The target is a phosphoribosyltransferase from Nocardia.

Target sequence: MDRTARSGDHSGRRTHQRSLFLDRRDAGRRLAYQLQAFRGPDVVTLGVPRGGLAVAYEVAAALRVPLDTVVVNKLRVPYRPDLTFGAVAEHDTKLIDEVVVRGAMLTAAEITAAERHGSDRLRRRCQRFHPHGRRAELHGRTALVIDDGVRTGITARTACQAAYRRGAVRVVLAVPVAPHRIARTLSYYADKVVCLETPAQIRTIGQAYQRFDTLTDTEVDGLLRGDTASPRMGPRNHEAGRGTTT

Starting binder sequence: MKEYTEEELMYLLYEMLKSYEPSNVDDMIEQFEKFLEKNHPEAAEFLRSDKDMRDTIRERAKLYFD

The predicted pose of the binder on its target:
Amino acid sequence: MDRTARSGDHSGRRTHQRSLFLDRRDAGRRLAYQLQAFRGPDVVTLGVPRGGLAVAYEVAAALRVPLDTVVVNKLRVPYRPDLTFGAVAEHDTKLIDEVVVRGAMLTAAEITAAERHGSDRLRRRCQRFHPHGRRAELHGRTALVIDDGVRTGITARTACQAAYRRGAVRVVLAVPVAPHRIARTLSYYADKVVCLETPAQIRTIGQAYQRFDTLTDTEVDGLLRGDTASPRMGPRNHEAGRGTTT
Amino acid sequence: MKEYTEEELMYLLYEMLKSYEPSNVDDMIEQFEKFLEKNHPEAAEFLRSDKDMRDTIRERAKLYFD
């Protein structure tokens, strides 16, 4: 037994590190508190699946605004799967980080193959997260783009661009956590950025959370149906999602 | 002798580049060979034995300077 109980604030870990959030639902409720100004009929919440959906769900519920998704697929270096060189998203949105491409010495064939695989995955995931092509109308509206955190910014940037291309007149990026240096750059890609915590460094987004399990298919289905968030119980459609003034 | 794939050698080349900025392709290849001799001698042996792989790595190195 080489772990010893410690008085109060040292639970056997010498890192002195505490998780910033209990879980994604906790982070979403705290994020919603900072987003109170975005209540209104012209606001739509876009969660980045999968993890961002749980955060966005809590925001949408608290603000009483529609919940939809924006699907993004990272493009990864084949011999360094932890290294991202780009992303693809809805509405023919693609971002390529040319610094990573050059530094990783990616060939044109590798880039093309990754784009093809990423686009195929994107298509399948869009079918999952936009069944029957149903999407909230963004034209003339504010999109609240929400994920469970930012590490390099490529997903957030790509999601914001996709929201603009989908018709949003204003994009607000809202995330519980981003590294300080990255957080400072995010306003270049959105009209407003709300970020709860900006630690100096993040190796993984999960480091900010006490519980960060992968969302199950059952959990995702519940969030998409609105069983636990929206006052409306029916499936969304392009007219019903706007809510009447009645 | 252990065989290496192109992807495995590219991983090692990228590891070298974290701490060394080559001035040109020849410099990169020379330094990569030295890096492998010191840190991954089995990979150095394999690379010495496989001309096609050496040519492949050189073509990859050219992309760094594009």
């Amino acid at each position: 037994m080489d772990r010893t109980a410690r008085s109060g604030d040292h639970s056997g870990r010498r890192t002195h590190q505490r998780s910033l959030f209990l879980d994604r639902r906790d982070a979403g409720r705290r994020l919603a508190y900072q987003l109170q100004a975005f209540r209104g009929p012209d606001v739509v919440t876009l969660g980045v699946p999968r993890g961002g959906l749980a955060v966005a769900y809590e925001v949408a519920a608290a603000l009483r605004v529609p919940l939809d998704t924006v699907v993004v697929n990272k493009l990864r270096v084949p011999y360094r799967p932890d290294l991202t060189f780009g992303a693809v998203a809805e509405h023919d949105t693609k971002l390529i980080d040319e610094v990573v491409v050059r530094g990783a010495m990616l060939t044109a064939a590798e880039i093309t193959a990754a784009e093809r695989h990423g686009s195929d995955r994107l298509r399948r995931r869009c079918q999952r997260f936009h069944p029957h092509g149903r999407r909230a109308e963004l034209h003339g509206r504010t999109a609240l783009v929400i994920d469970d955190g930012v590490r390099t910014g490529i997903t957030a940037r790509t999601a914001c661009q996709a929201a603009y291309r989908r018709g949003a007149v204003r994009v607000v990026l809202a995330v519980p956590v981003a590294p300080h240096r990255i957080a400072r750059t995010l306003s270049y890609y959105a009209d407003k950025v709300v970020c709860l915590e900006t630690p100096a460094q993040i190796r993984t987004i999960g480091q900010a959370y006490q519980r960060f399990d992968t969302l199950t298919d059952t959990e995702v289905d519940g969030l998409l149906r609105g069983d636990t968030a929206s006052p409306r119980m029916g499936p969304r459609n392009h007219e019903a999602g706007r809510g009447t003034t009645t | 002798m252990k065989e290496y794939t192109e992807e495995e050698l590219m991983y090692l080349l990228y590891e070298m580049l974290k701490s060394y900025e080559p001035s040109n392709v020849d410099d990169m290849i020379e330094q990569f060979e030295k890096f492998l001799e010191k840190n991954h001698p089995e990979a150095a042996e394999f690379l010495r034995s496989d001309k096609d792989m050496r040519d492949t790595i050189r073509e990859r190195a050219k992309l760094y300077f594009d």

All structures and outcomes here are computed predictions, and none has been tested by experiment.

The binder's M10, in helix 1, rests against the target's Y79 and M105. Does M to F at position 10 favour or disfavour binding?

Prediction: It strongly disfavours binding, and the starting design remains the current lead. The mutant cannot be placed reliably on the target. A rigid ring may not fit where flexible methionine does.

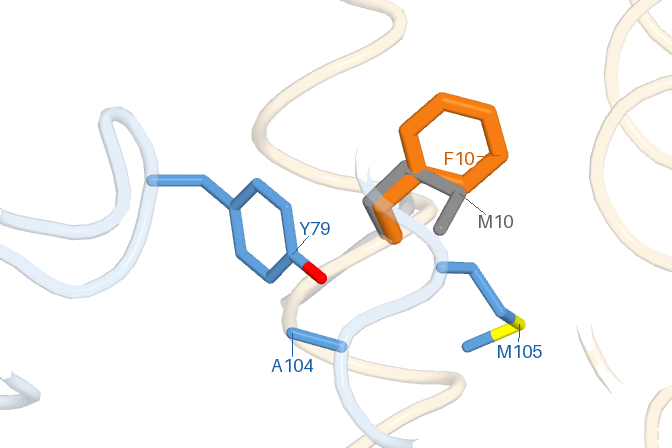
M to F at position 10, overlaid on the lead's pose, with the old side chain gray, the new one orange, and target Y79, A104 and M105 blue. In every panel, a dashed line is a polar contact in that particular model; the description keeps to bonds found in a majority of the models.

In helix 4, the binder's R60 hydrogen-bonds to the backbone of target M105, lies against T107 and forms a salt bridge with E110. Does R to K at position 60 make a better or a worse binder?

Prediction: A worse binder, with an uncertain pose. Lysine keeps the positive charge, but probably cannot bridge a backbone and a carboxylate at once as arginine's broad guanidinium group can.

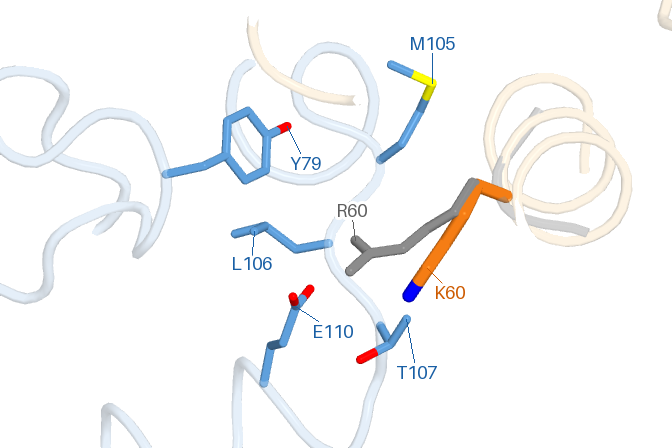
R to K at position 60, overlaid on the lead's pose, with target M105, T107 and E110.

The binder's E7, in helix 1, only grazes the target's P78 and Y79. With E to Y at position 7, does the mutant bind more tightly or more loosely than the current lead?

Prediction: More loosely. No dependable binding arrangement emerges, so the cause is unclear, though an aromatic ring may be too bulky for this edge of the interface.

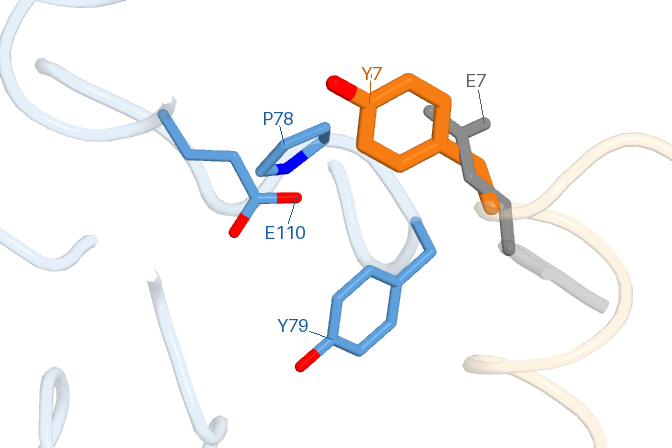
E to Y at position 7, with target P78, Y79 and E110.

At that same light contact with target P78 and Y79, what does E to L at position 7 do to binding?

Prediction: It impairs binding severely, and the pose is again in doubt. Together with tyrosine, leucine suggests that sizeable, largely nonpolar side chains do not suit this position.

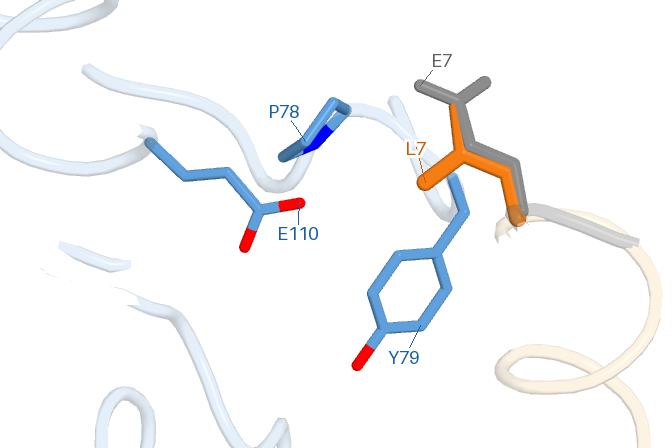
E to L at position 7, overlaid on the lead's pose, with target P78, Y79 and E110.

The binder's M28 reaches from helix 2 to touch the target's M105. Is M to Y at position 28 favourable or unfavourable for binding?

Prediction: Highly unfavourable, leaving no well-defined complex. Several binder side chains surround target M105, and a stiff ring with a polar hydroxyl plausibly disrupts their packing.

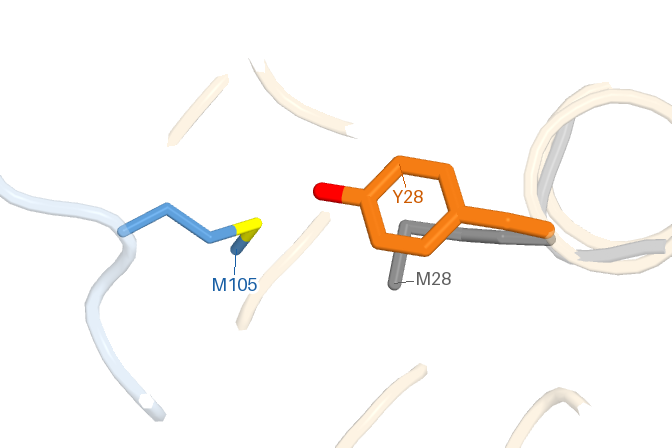
M to Y at position 28, overlaid on the lead's pose, with target M105.

D66, in the loop that ends the binder, makes a backbone hydrogen bond to the target's R102. Is the binder better or worse with D to Q at position 66?

Prediction: Better, and this mutant becomes the current lead. Q66 only brushes target R102, so the contacts do not explain the gain. An acidic side chain appears unnecessary here, even beside an arginine.

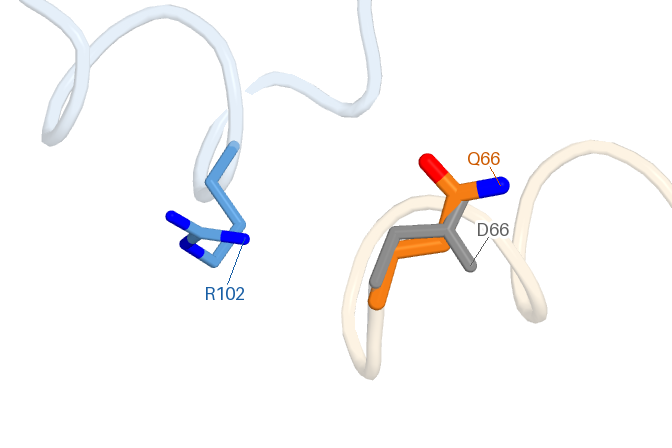
D to Q at position 66, with target R102.

The binder's Y11, in helix 1, leans on the target's Y79 and R80. Does Y to E at position 11 tighten or loosen binding relative to the current lead?

Prediction: It loosens binding greatly, and the mutant's placement is unreliable. Glutamate could in principle pair with target R80, but the tyrosine ring's packing surface seems to matter more.

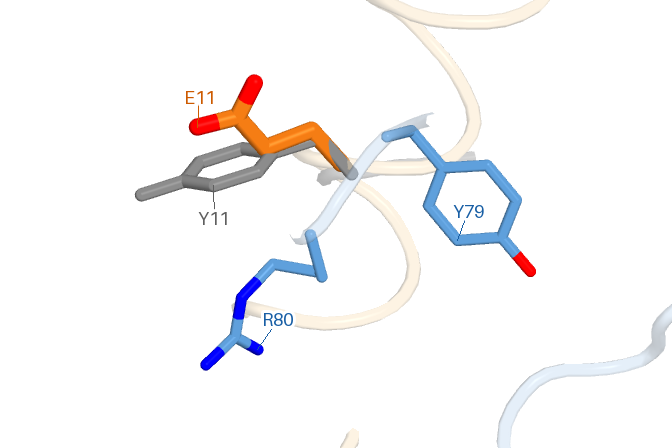
Y to E at position 11, with target Y79 and R80.

The binder's A61, in helix 4, is just within reach of the target's M105. How does A to L at position 61 affect binding?

Prediction: It impairs binding badly, with no trustworthy pose to inspect. Leucine may crowd the binder's own helices or displace its neighbours R60 and Y64, both of which contact the target.

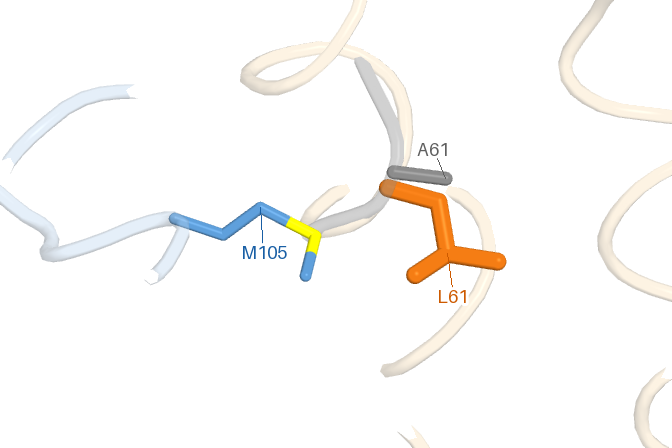
A to L at position 61, with target M105.

The binder's L17, in helix 1, sits against the target's M105. Does L to N at position 17 work for or against binding?

Prediction: It works for binding, and the substitution joins Q66 in the current lead. N17 makes only slight contact with target M105, so added packing there is not the explanation. Perhaps a polar side chain is better suited to the margin of this hydrophobic cluster.

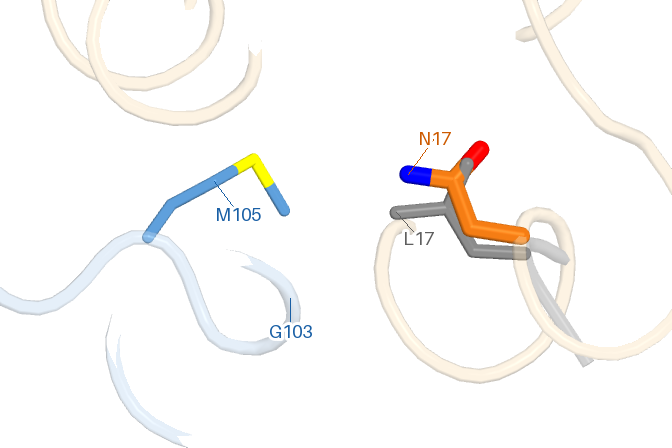
L to N at position 17, with target G103 and M105.

Returning to the binder's M10 and its contacts with target Y79 and M105, does M to E at position 10 give a better or a worse binder?

Prediction: A far worse binder, whose position on the target is unresolved. Burying a charge between an aromatic ring and a methionine is likely to be costly, since the carboxylate must give up its surrounding water.

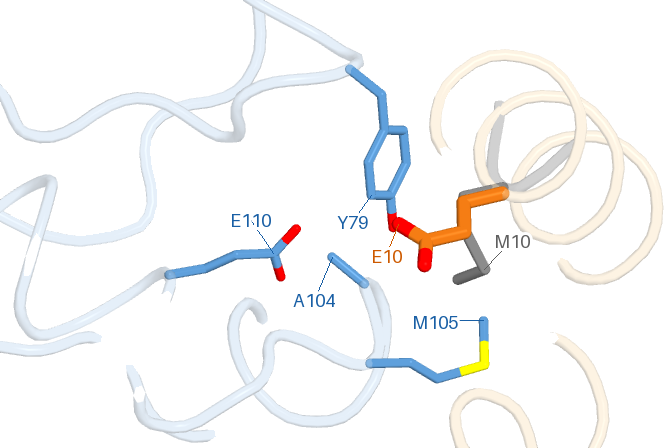
M to E at position 10, overlaid on the lead's pose, with target Y79, M105 and E110.

The binder's Y14, in helix 1, spreads across the target's Y79, R80, L83, G103 and A104. With Y to W at position 14, is binding tighter or looser than in the current lead?

Prediction: Looser. W14 still meets target Y79, R80 and L83 but loses G103 and A104. The larger double ring probably cannot settle against these two small residues as tyrosine does.

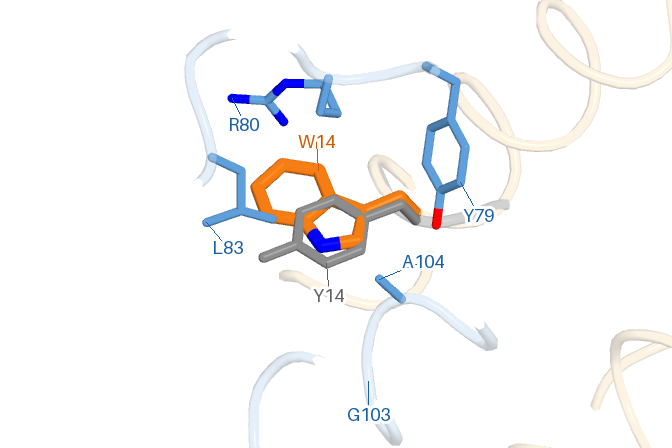
Y to W at position 14, with target Y79, R80, L83, G103 and A104.

The binder's F65, in helix 4, has no consistent contact with the target. What is the effect on binding of F to W at position 65?

Prediction: Binding is greatly impaired, and no convincing pose is found. The harm may be indirect, with the bigger ring disturbing how helix 4 sits within the binder.

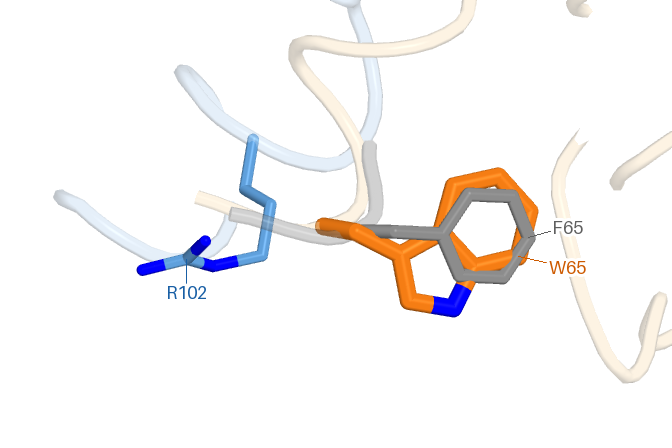
F to W at position 65, overlaid on the lead's pose, with target R102.

The current lead still has M10 against the target's Y79 and M105. Does M to L at position 10 favour or disfavour binding?

Prediction: It disfavours binding by a wide margin. L10 keeps target Y79 but loses M105, and the binder's M28 loses its contact with M105 too. With phenylalanine and glutamate also faring poorly, the position seems to need methionine's combination of reach, flexibility and nonpolar character.

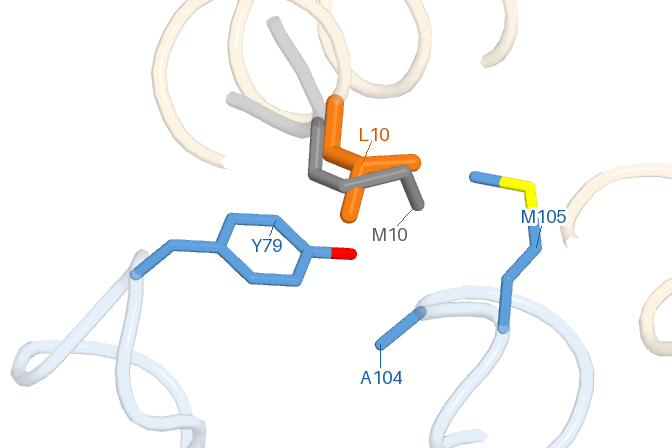
M to L at position 10, with target Y79, A104 and M105.

In the current lead, the binder's E7 now rests on the target's Y79 and lies near the target's E110, another negative charge. Does E to N at position 7 make the binder better or worse?

Prediction: Better, and N7 is carried forward with N17 and Q66. It keeps the contact with target Y79 without the like-charge pairing. Relief of repulsion probably helps, but tyrosine and leucine also remove the charge and do poorly in the starting design, so being small and polar may matter as well.

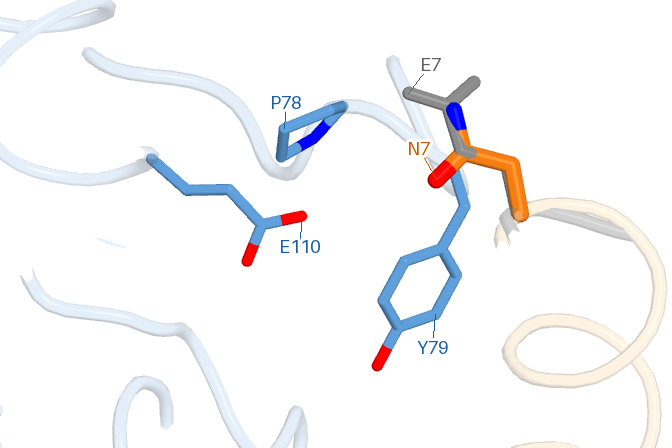
E to N at position 7, with target P78, Y79 and E110.

The binder's Y4, in the loop before helix 1, makes no lasting contact with the target. Does Y to F at position 4 give tighter or looser binding?

Prediction: Neither; the mutant binds about as well, and the current lead keeps Y4. F4 also stays clear of the target, which suggests that the hydroxyl matters little here.

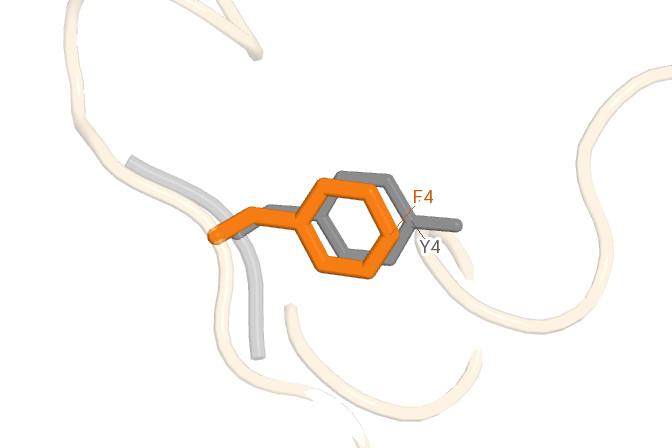
Y to F at position 4, with no target residue near enough to draw.

The binder's Y14 still covers target Y79, R80, L83, G103 and A104. What does Y to Q at position 14 do to binding?

Prediction: It impairs binding. Q14 touches target Y79 and A104 and hydrogen-bonds to the backbone of G103, while the binder's R60 gains a hydrogen bond to target Y79. However, position 14 no longer meets target R80 or L83, and the salt bridge from binder E15 to target R80 is gone. The new hydrogen bonds apparently do not repay those losses.

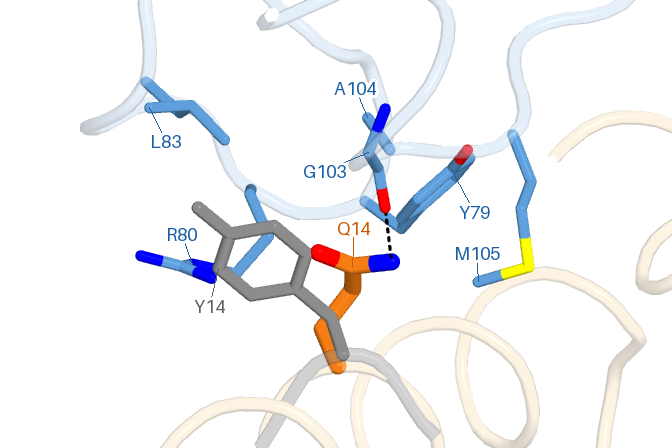
Y to Q at position 14, with target Y79, R80, L83, G103 and A104.

The best design overall combines E to N at position 7, L to N at position 17 and D to Q at position 66. It is predicted to be a far better binder than the start, and its interface is modelled with confidence.

Final binder sequence: MKEYTENELMYLLYEMNKSYEPSNVDDMIEQFEKFLEKNHPEAAEFLRSDKDMRDTIRERAKLYFQ

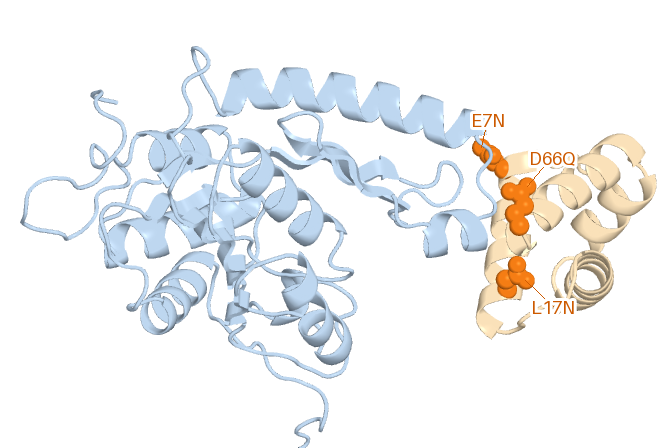
The whole final complex, with the target pale blue, the binder pale orange and the side chains that differ from the start as orange spheres.

What does this target want from a binder?

The predictions favour a largely hydrophobic cradle for the target's M105, built from the binder's M10, L13, M28, L63 and Y64. Position 10 does best with methionine, even compared with leucine. Position 14 prefers tyrosine, which spans target Y79, R80, L83, G103 and A104 more fully than tryptophan or glutamine. Nearby, target R80 rests against binder Y11 and pairs with binder E15. Position 60 prefers arginine to lysine, engaging the target's M105 backbone, T107 and E110 together.

Around this core, the predictions favour neutral amides: asparagine at binder positions 7 and 17, and glutamine at 66. In the final design, Q66 and Y64 both make backbone hydrogen bonds to target R102.

They disfavour acidic side chains at binder positions 10 and 11, leucine or tyrosine at 7, and added bulk at 28, 61 and 65, even though the last two have little or no direct contact with the target.